# Mutating a nanobody against an Hpt domain-containing protein

The target was an Hpt domain-containing protein from Alphaproteobacteria.

Target sequence: METKAKLRITIDKDLEDIVPGYLENREKDVILLPQAIRENNFDSLKMIGHRMKGSGAGYGFQQISDIGNSIEQAAAIQDLATIRDCLDQLIDYLGKIEVVYE

Starting nanobody, numbered sequentially along the chain: DVQLVESGGGLVNPGGSLRLSCAASGRDFSSDTMGWFRQAPGKEREFVVAILRFGATQDAVSLEGRFTISRDNAKNTVYLQINSLRPEDTAVYYCASRRGLPPDGSPVPEYFDYWGQGTLVTVSS

In silico complex, binder last:
Amino acid sequence: METKAKLRITIDKDLEDIVPGYLENREKDVILLPQAIRENNFDSLKMIGHRMKGSGAGYGFQQISDIGNSIEQAAAIQDLATIRDCLDQLIDYLGKIEVVYE
Amino acid sequence: DVQLVESGGGLVNPGGSLRLSCAASGRDFSSDTMGWFRQAPGKEREFVVAILRFGATQDAVSLEGRFTISRDNAKNTVYLQINSLRPEDTAVYYCASRRGLPPDGSPVPEYFDYWGQGTLVTVSS
Repeated sequence: METKAKLRITIDKDLEDIVPGYLENREKDVILLPQAIRENNFDSLKMIGHRMKGSGAGYGFQQISDIGNSIEQAAAIQDLATIRDCLDQLIDYLGKIEVVYE
Repeated sequence: DVQLVESGGGLVNPGGSLRLSCAASGRDFSSDTMGWFRQAPGKEREFVVAILRFGATQDAVSLEGRFTISRDNAKNTVYLQINSLRPEDTAVYYCASRRGLPPDGSPVPEYFDYWGQGTLVTVSS
């Protein structure tokens, strides 16, 4: 049986009341992205990417900000293949993080 | 030794409500995507609703929000609340799980690794 590597994210304990809701909202992005891709809805794709870009690093989730930036830029040039790769990266990241508060 | 066991099915009148439970055992399921599917006689198994690791939910648009999933990680249990029951909701309801999030964010049966034996819901016509 294969054990997937986990990624420990250590976050200030003062944020423990906020971070769970933030991560739930990023999971909503995982649900929304496939729909926007199927619909070629580049305005929605830009908006999703923009909000991910602007929020992740502040909570200790730099990779979410990086993925968000890539989605936003790929949407501006209508590059669906890159957006699909970004979705896979987001799914992988959210599946492997373990948040620890200190 | 992973096991999912559904309960709470039965005969109900149209317009009624029903709450199904799915008890998971054999390991911790708090990081899993948990989902409900159903299969009516003569039809393919179809997606109803899922809850992801951090609490986001996704439901089948055709079911008009009448189906709500929740989870209690301390009890390793998920619930399905069914409201405004209609005769076409008659089906065997299955609980399913997969580690992590489905590929492409798509809640299709092929992406779920573990399944319960199902619980029958019959809505009188």

All structures and outcomes here were computed predictions, and none was confirmed by experiment.

Trial 1. The binder took two mutations, Q to Y at position 58 and Y to D at position 111, and ranked about level with the starting design, which remained the incumbent. In CDR2, Y58 lay against target I31 just as Q58 had, while position 111 in CDR3 made no lasting contact either way. Binder D104 settled against target P34, to no evident benefit.

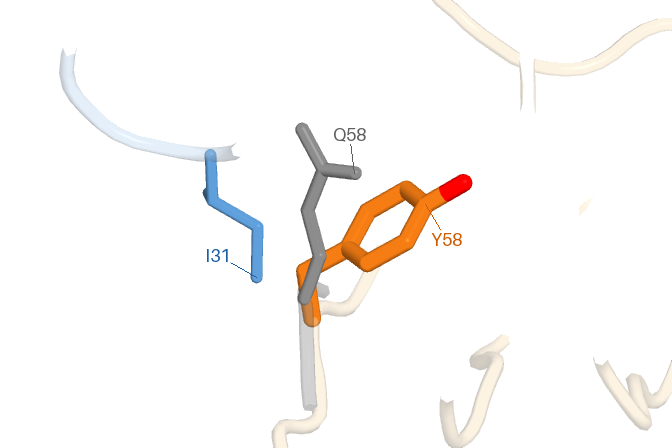
Q to Y at position 58 beside target I31, with the old side chain gray, the new one orange and target residues blue. Each close-up shows one of several predicted models, with close polar atoms joined by dashes; the text follows the consensus of the predictions, so the two can differ.

Trial 2. A to R at position 56 ranked far worse. Binder A56 had rested against target E27 and K28, with a backbone hydrogen bond to E27. The variant could not be placed reliably, perhaps because this snug spot had no room for a long side chain.

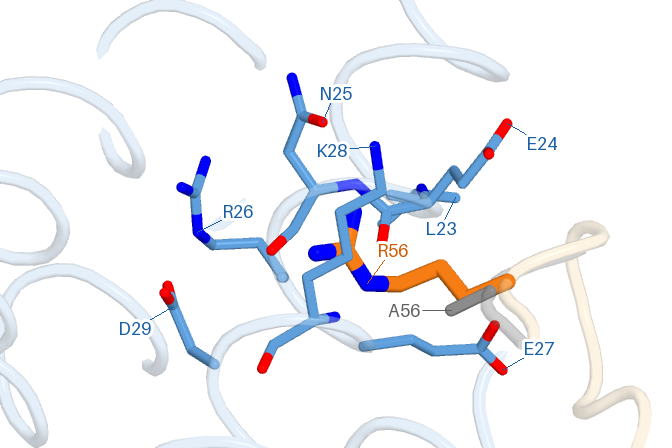
A to R at position 56, overlaid on the earlier pose near target E24, E27 and K28.

Trial 3. L to P at position 52, R to N at position 53 and D to N at position 104 together ranked far worse, leaving the pose uncertain. Binder L52 had covered target E27 and I31. Binder R53 had hydrogen-bonded to E27 through its backbone, donated hydrogen bonds to the backbone of target L94, G95 and I97, and formed a salt bridge with E98. Binder D104 had only grazed the target, so the CDR2 mutations were the likelier culprits.

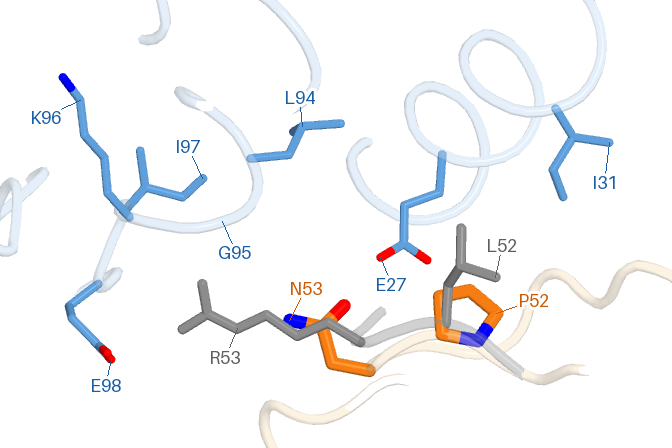
L to P at position 52 and R to N at position 53, overlaid on the earlier pose near target E27, I31 and L94 to E98.

Trial 4. With L to K at position 52 and R to H at position 53, the design again ranked far worse and had no dependable pose. Lysine put a charge where leucine had met target I31, and histidine lacked arginine's reach. Either could have been responsible.

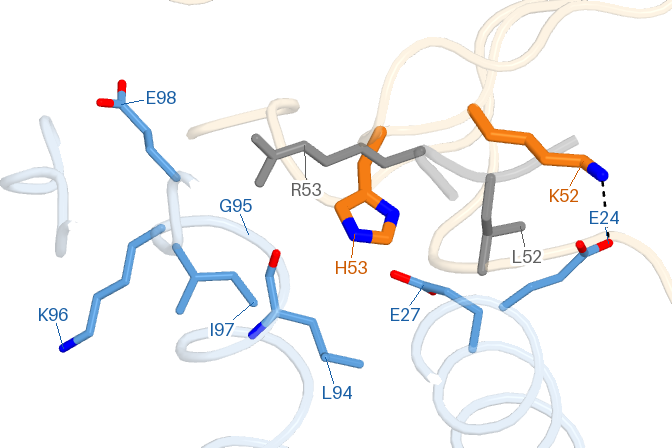
L to K at position 52 and R to H at position 53, with target E27 and L94 to E98.

Trial 5. R to T at position 53, paired with A to R at position 56, ranked far worse. No convincing complex emerged to replace the contacts with target E27 and E98. Binder R56 had done as badly alone, so this said little about threonine.

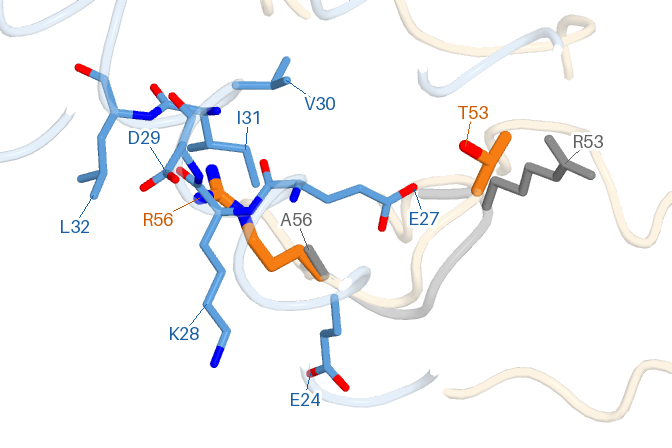
R to T at position 53 and A to R at position 56, overlaid on the earlier pose near target E27, K28 and I31.

Trial 6. F to K at position 54 ranked far worse, and the placement became unreliable. The binder's ring had nestled among target L23, E27, L94 and I97. That largely hydrophobic patch probably suited a charged amine poorly, even with E27 nearby.

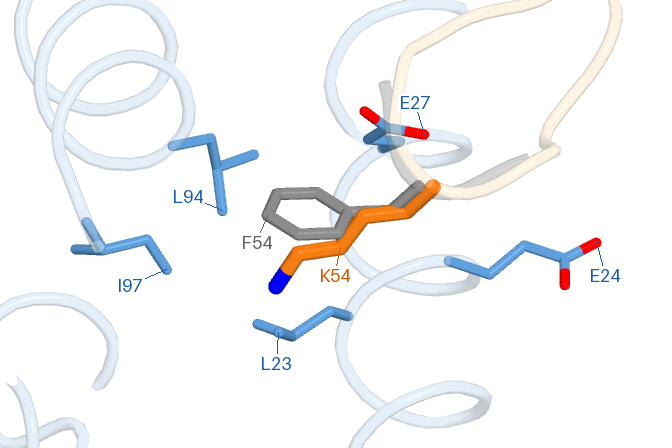
F to K at position 54, overlaid on the earlier pose near target L23, E27, L94 and I97.

Trial 7. D to H at position 32, in CDR1, ranked better and gave a new incumbent. Neither residue touched the target consistently, so the effect was presumably indirect. Binder D28 gained a salt bridge to target K6, while also nearing the like-charged E98, and binder S31 gained a hydrogen bond to E98. Binder F54 lost its contact with target L94.

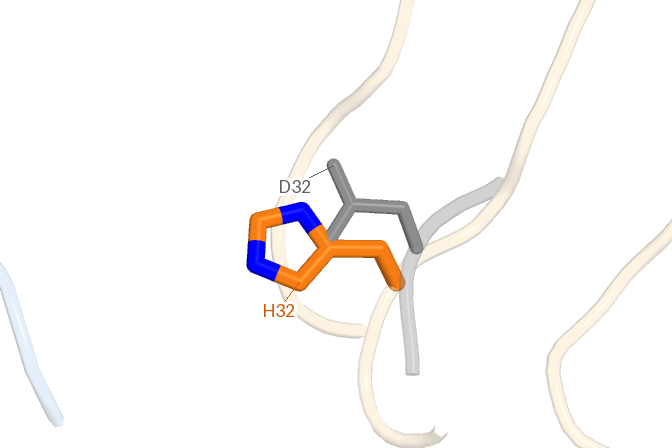
D to H at position 32, with no target residue close enough to draw.

Trial 8. Three mutations, F to W at position 54, A to G at position 56 and S to L at position 106, ranked far worse, with no trustworthy pose. Tryptophan may have crowded the patch at target L23 and I97, or glycine may have loosened the loop at E27 and K28. Binder S106 had made no regular contact, and the three effects could not be separated.

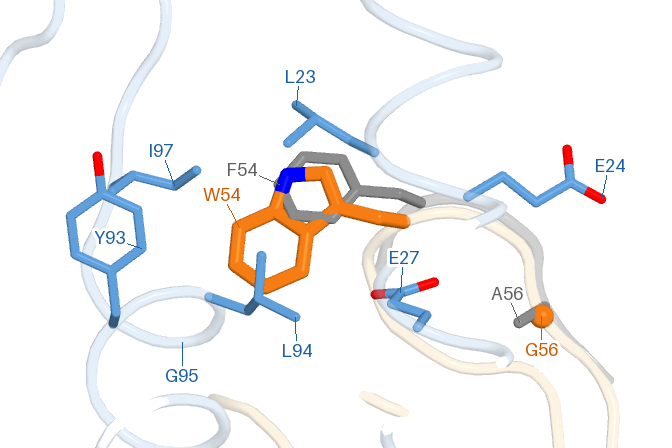
F to W at position 54 and A to G at position 56, overlaid on the earlier pose near target L23, E27 and I97.

Trial 9. P to L at position 103 ranked worse. Leucine sat against target I91, which proline had only brushed, but the hydrogen bond from binder S31 to target E98 disappeared. The added packing apparently did not make up for that loss, or for giving up proline's rigidity.

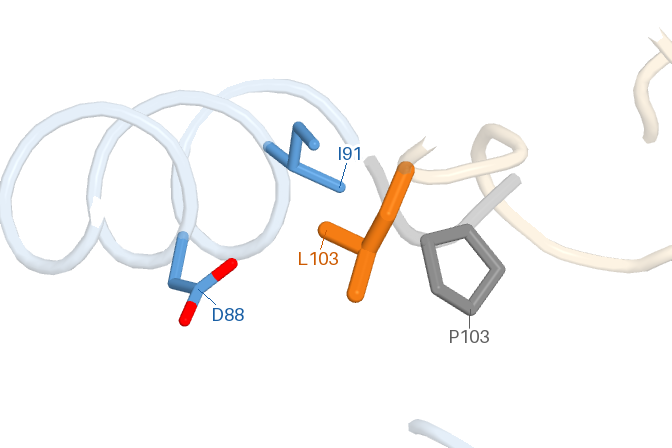
P to L at position 103, with target D88 and I91.

Trial 10. On its own, L to N at position 52 ranked far worse. Binder L52 had lain against target E27, and without it the pose was unresolved. This suggested that the position needed nonpolar bulk, consistent with the earlier lysine and proline variants.

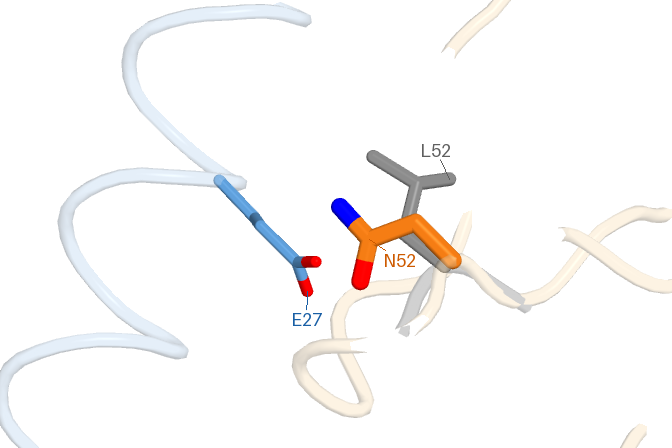
L to N at position 52, overlaid on the earlier pose near target E27.

Trial 11. Combining D to Y at position 28 with L to N at position 52 also ranked far worse, without a credible pose. Tyrosine removed the charge that had paired with target K6 and sat near E98, but binder N52 alone was enough to account for the result.

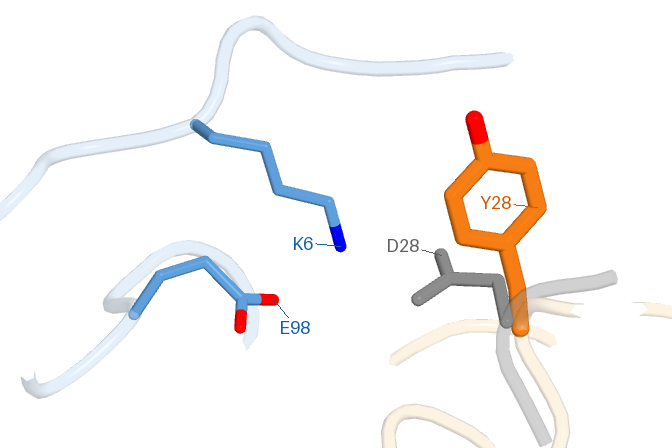
D to Y at position 28, overlaid on the earlier pose near target K6 and E98.

Trial 12. The mutations were L to S at position 52, G to S at position 55 and D to S at position 104, and the design ranked far worse, its placement uncertain. Binder G55 had made a backbone hydrogen bond to target E27, and D104 had skimmed target P34, L87 and I91. Losing binder L52 was again a plausible cause.

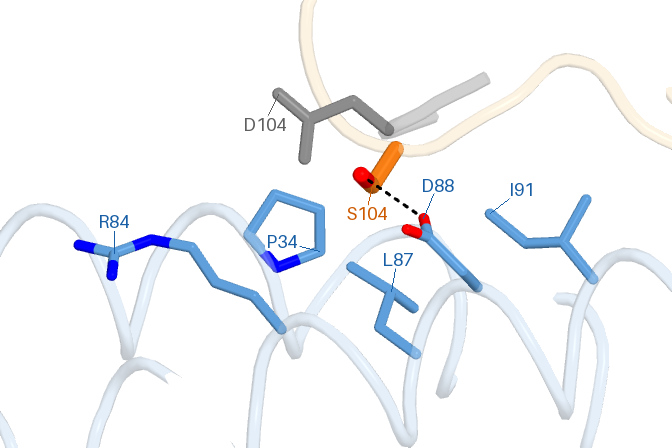
D to S at position 104, with target P34, R84, L87 and I91.

Trial 13. G to V at position 55 with P to A at position 103 ranked far worse and yielded no reliable complex. Valine, branched close to the backbone, may have strained the turn that bonded to target E27. Alanine may also have relaxed CDR3 near target I91.

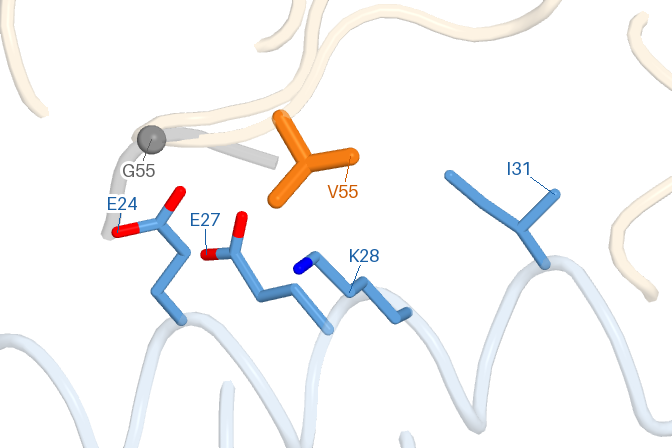
G to V at position 55, with target E24, E27, K28 and I31.

Trial 14. G to F at position 55 with S to L at position 106 ranked better, and both passed into the incumbent. Binder F55 kept the backbone bond to target E27, so glycine was dispensable there, while L106 had no stable contact. Binder F54 regained target L94, and binder R99 left target T3. These contacts did not clearly explain the gain.

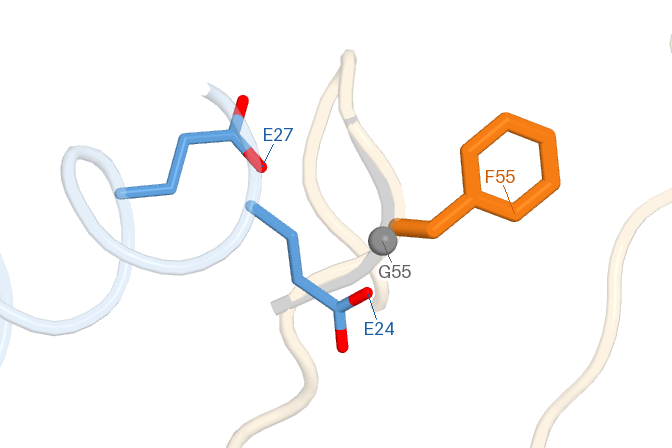
G to F at position 55, with target E24 and E27.

Trial 15. L to Y at position 101, P to L at position 102 and Y to D at position 111 ranked better, and all three were kept. Binder L101 had touched target V30 and L94. Tyrosine retained both, added I91 and E27, and hydrogen-bonded to E27, a natural fit for a ring carrying a hydroxyl. Binder L102 still only grazed I91, and D111 stayed clear. The backbones of binder P103 and D104 gained hydrogen bonds to target R84 and R38, respectively, while target K6 lost both its salt bridge with binder D28 and its like-charged neighbor, binder R99. Y101 seemed the likeliest contributor, although it was never tested alone.

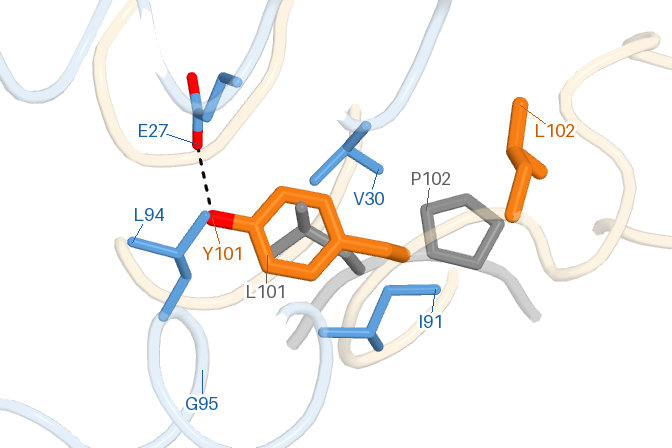
L to Y at position 101 and P to L at position 102, with target E27, V30, I91 and L94.

Trial 16. A to D at position 56 ranked far worse, with no dependable placement. A carboxylate would likely have repelled target E27, which alanine had touched. Since arginine had also fared badly, size probably mattered as well as charge.

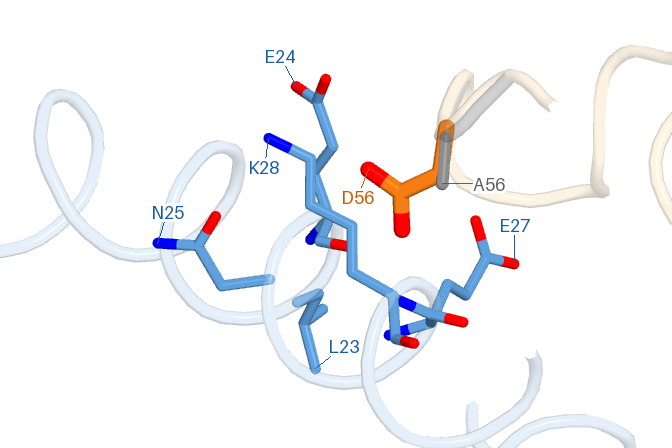
A to D at position 56, overlaid on the earlier pose near target E24, E27 and K28.

Trial 17. Alone, R to Y at position 53 ranked far worse and left the pose in doubt. Tyrosine removed a positive charge near target K6, but could presumably replace neither arginine's several bonds to the target backbone nor its salt bridge with E98.

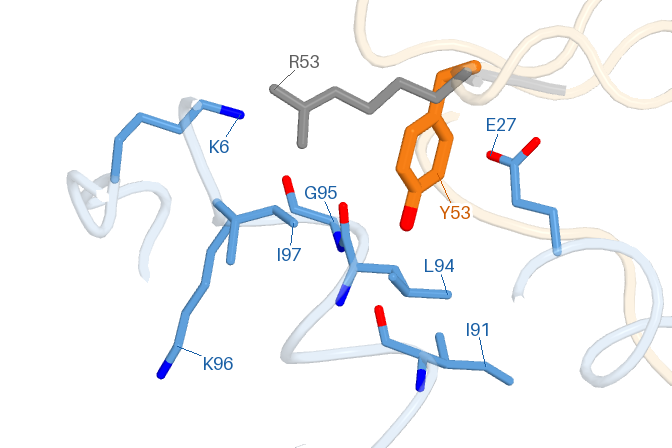
R to Y at position 53, overlaid on the earlier pose near target K6, L94, G95 and I97.

Trial 18. S to G at position 31 ranked about the same, so the incumbent stood. Binder S31 had by then been hydrogen-bonded to target K6, and glycine made no lasting contact. That bond seemed to count for little.

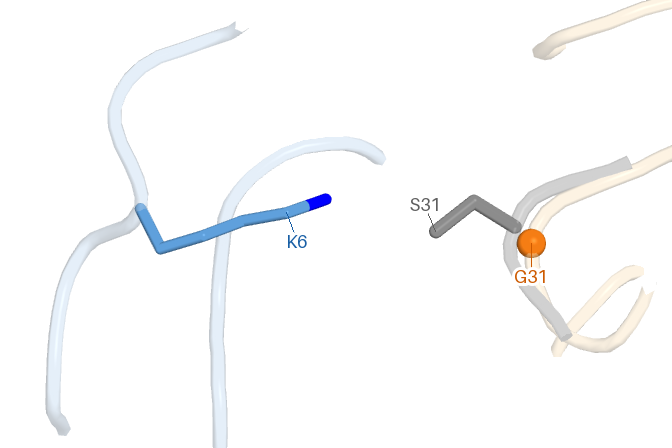
S to G at position 31, with target K6.

Trial 19. R to D at position 53 with G to F at position 105 ranked far worse, with no convincing pose. Aspartate could not donate arginine's hydrogen bonds and would have brought a like charge toward target E98. Phenylalanine added bulk where glycine had brushed target P34, though its share of the effect was unknown.

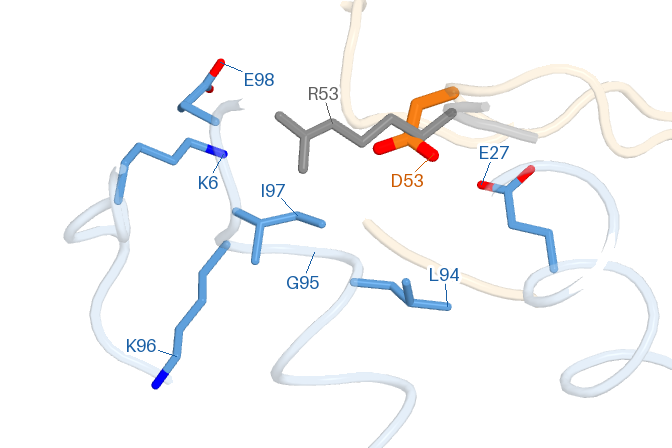
R to D at position 53, overlaid on the earlier pose near target K6 and L94 to E98.

The best design was the incumbent from trial 15, which carried H32, F55, Y101, L102, L106 and D111. It ranked far better than the start, and its interface was predicted with confidence.

Final sequence: DVQLVESGGGLVNPGGSLRLSCAASGRDFSSHTMGWFRQAPGKEREFVVAILRFFATQDAVSLEGRFTISRDNAKNTVYLQINSLRPEDTAVYYCASRRGYLPDGLPVPEDFDYWGQGTLVTVSS

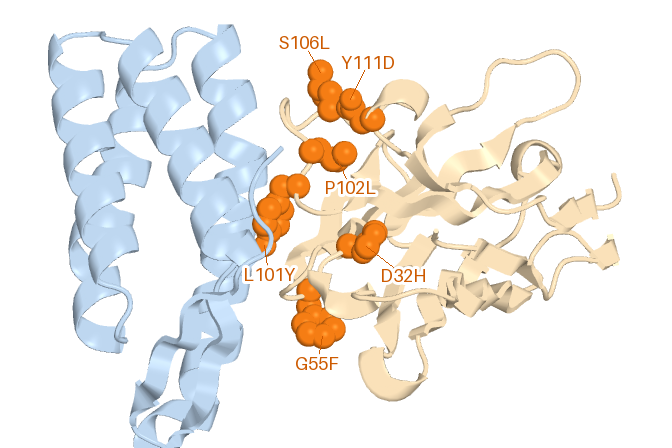
The whole final complex, with the target pale blue, the binder pale orange and side chains differing from the start as orange spheres.

The predictions favored a binder built around target E27, held by backbone hydrogen bonds from binder positions 53 to 56. They favored leucine at 52 against target E27 and I31, arginine at 53 for the backbone of target L94, G95 and I97 and the charge of E98, phenylalanine at 54 for the hydrophobic patch, and a small alanine at 56. Position 55 accepted phenylalanine.

In CDR3, the best design spanned target E27, V30, I91 and L94 with a tyrosine at 101. It kept proline at 103, bonded to target R84, and aspartate at 104, which engaged both R84 and R38, while binder L106 rested against R38. Positions 31, 58 and 111 appeared tolerant, and histidine was preferred to aspartate at 32. The predictions argued against polar residues at 52, any tested replacement of R53, lysine at 54, larger charged side chains at 56 and leucine at 103.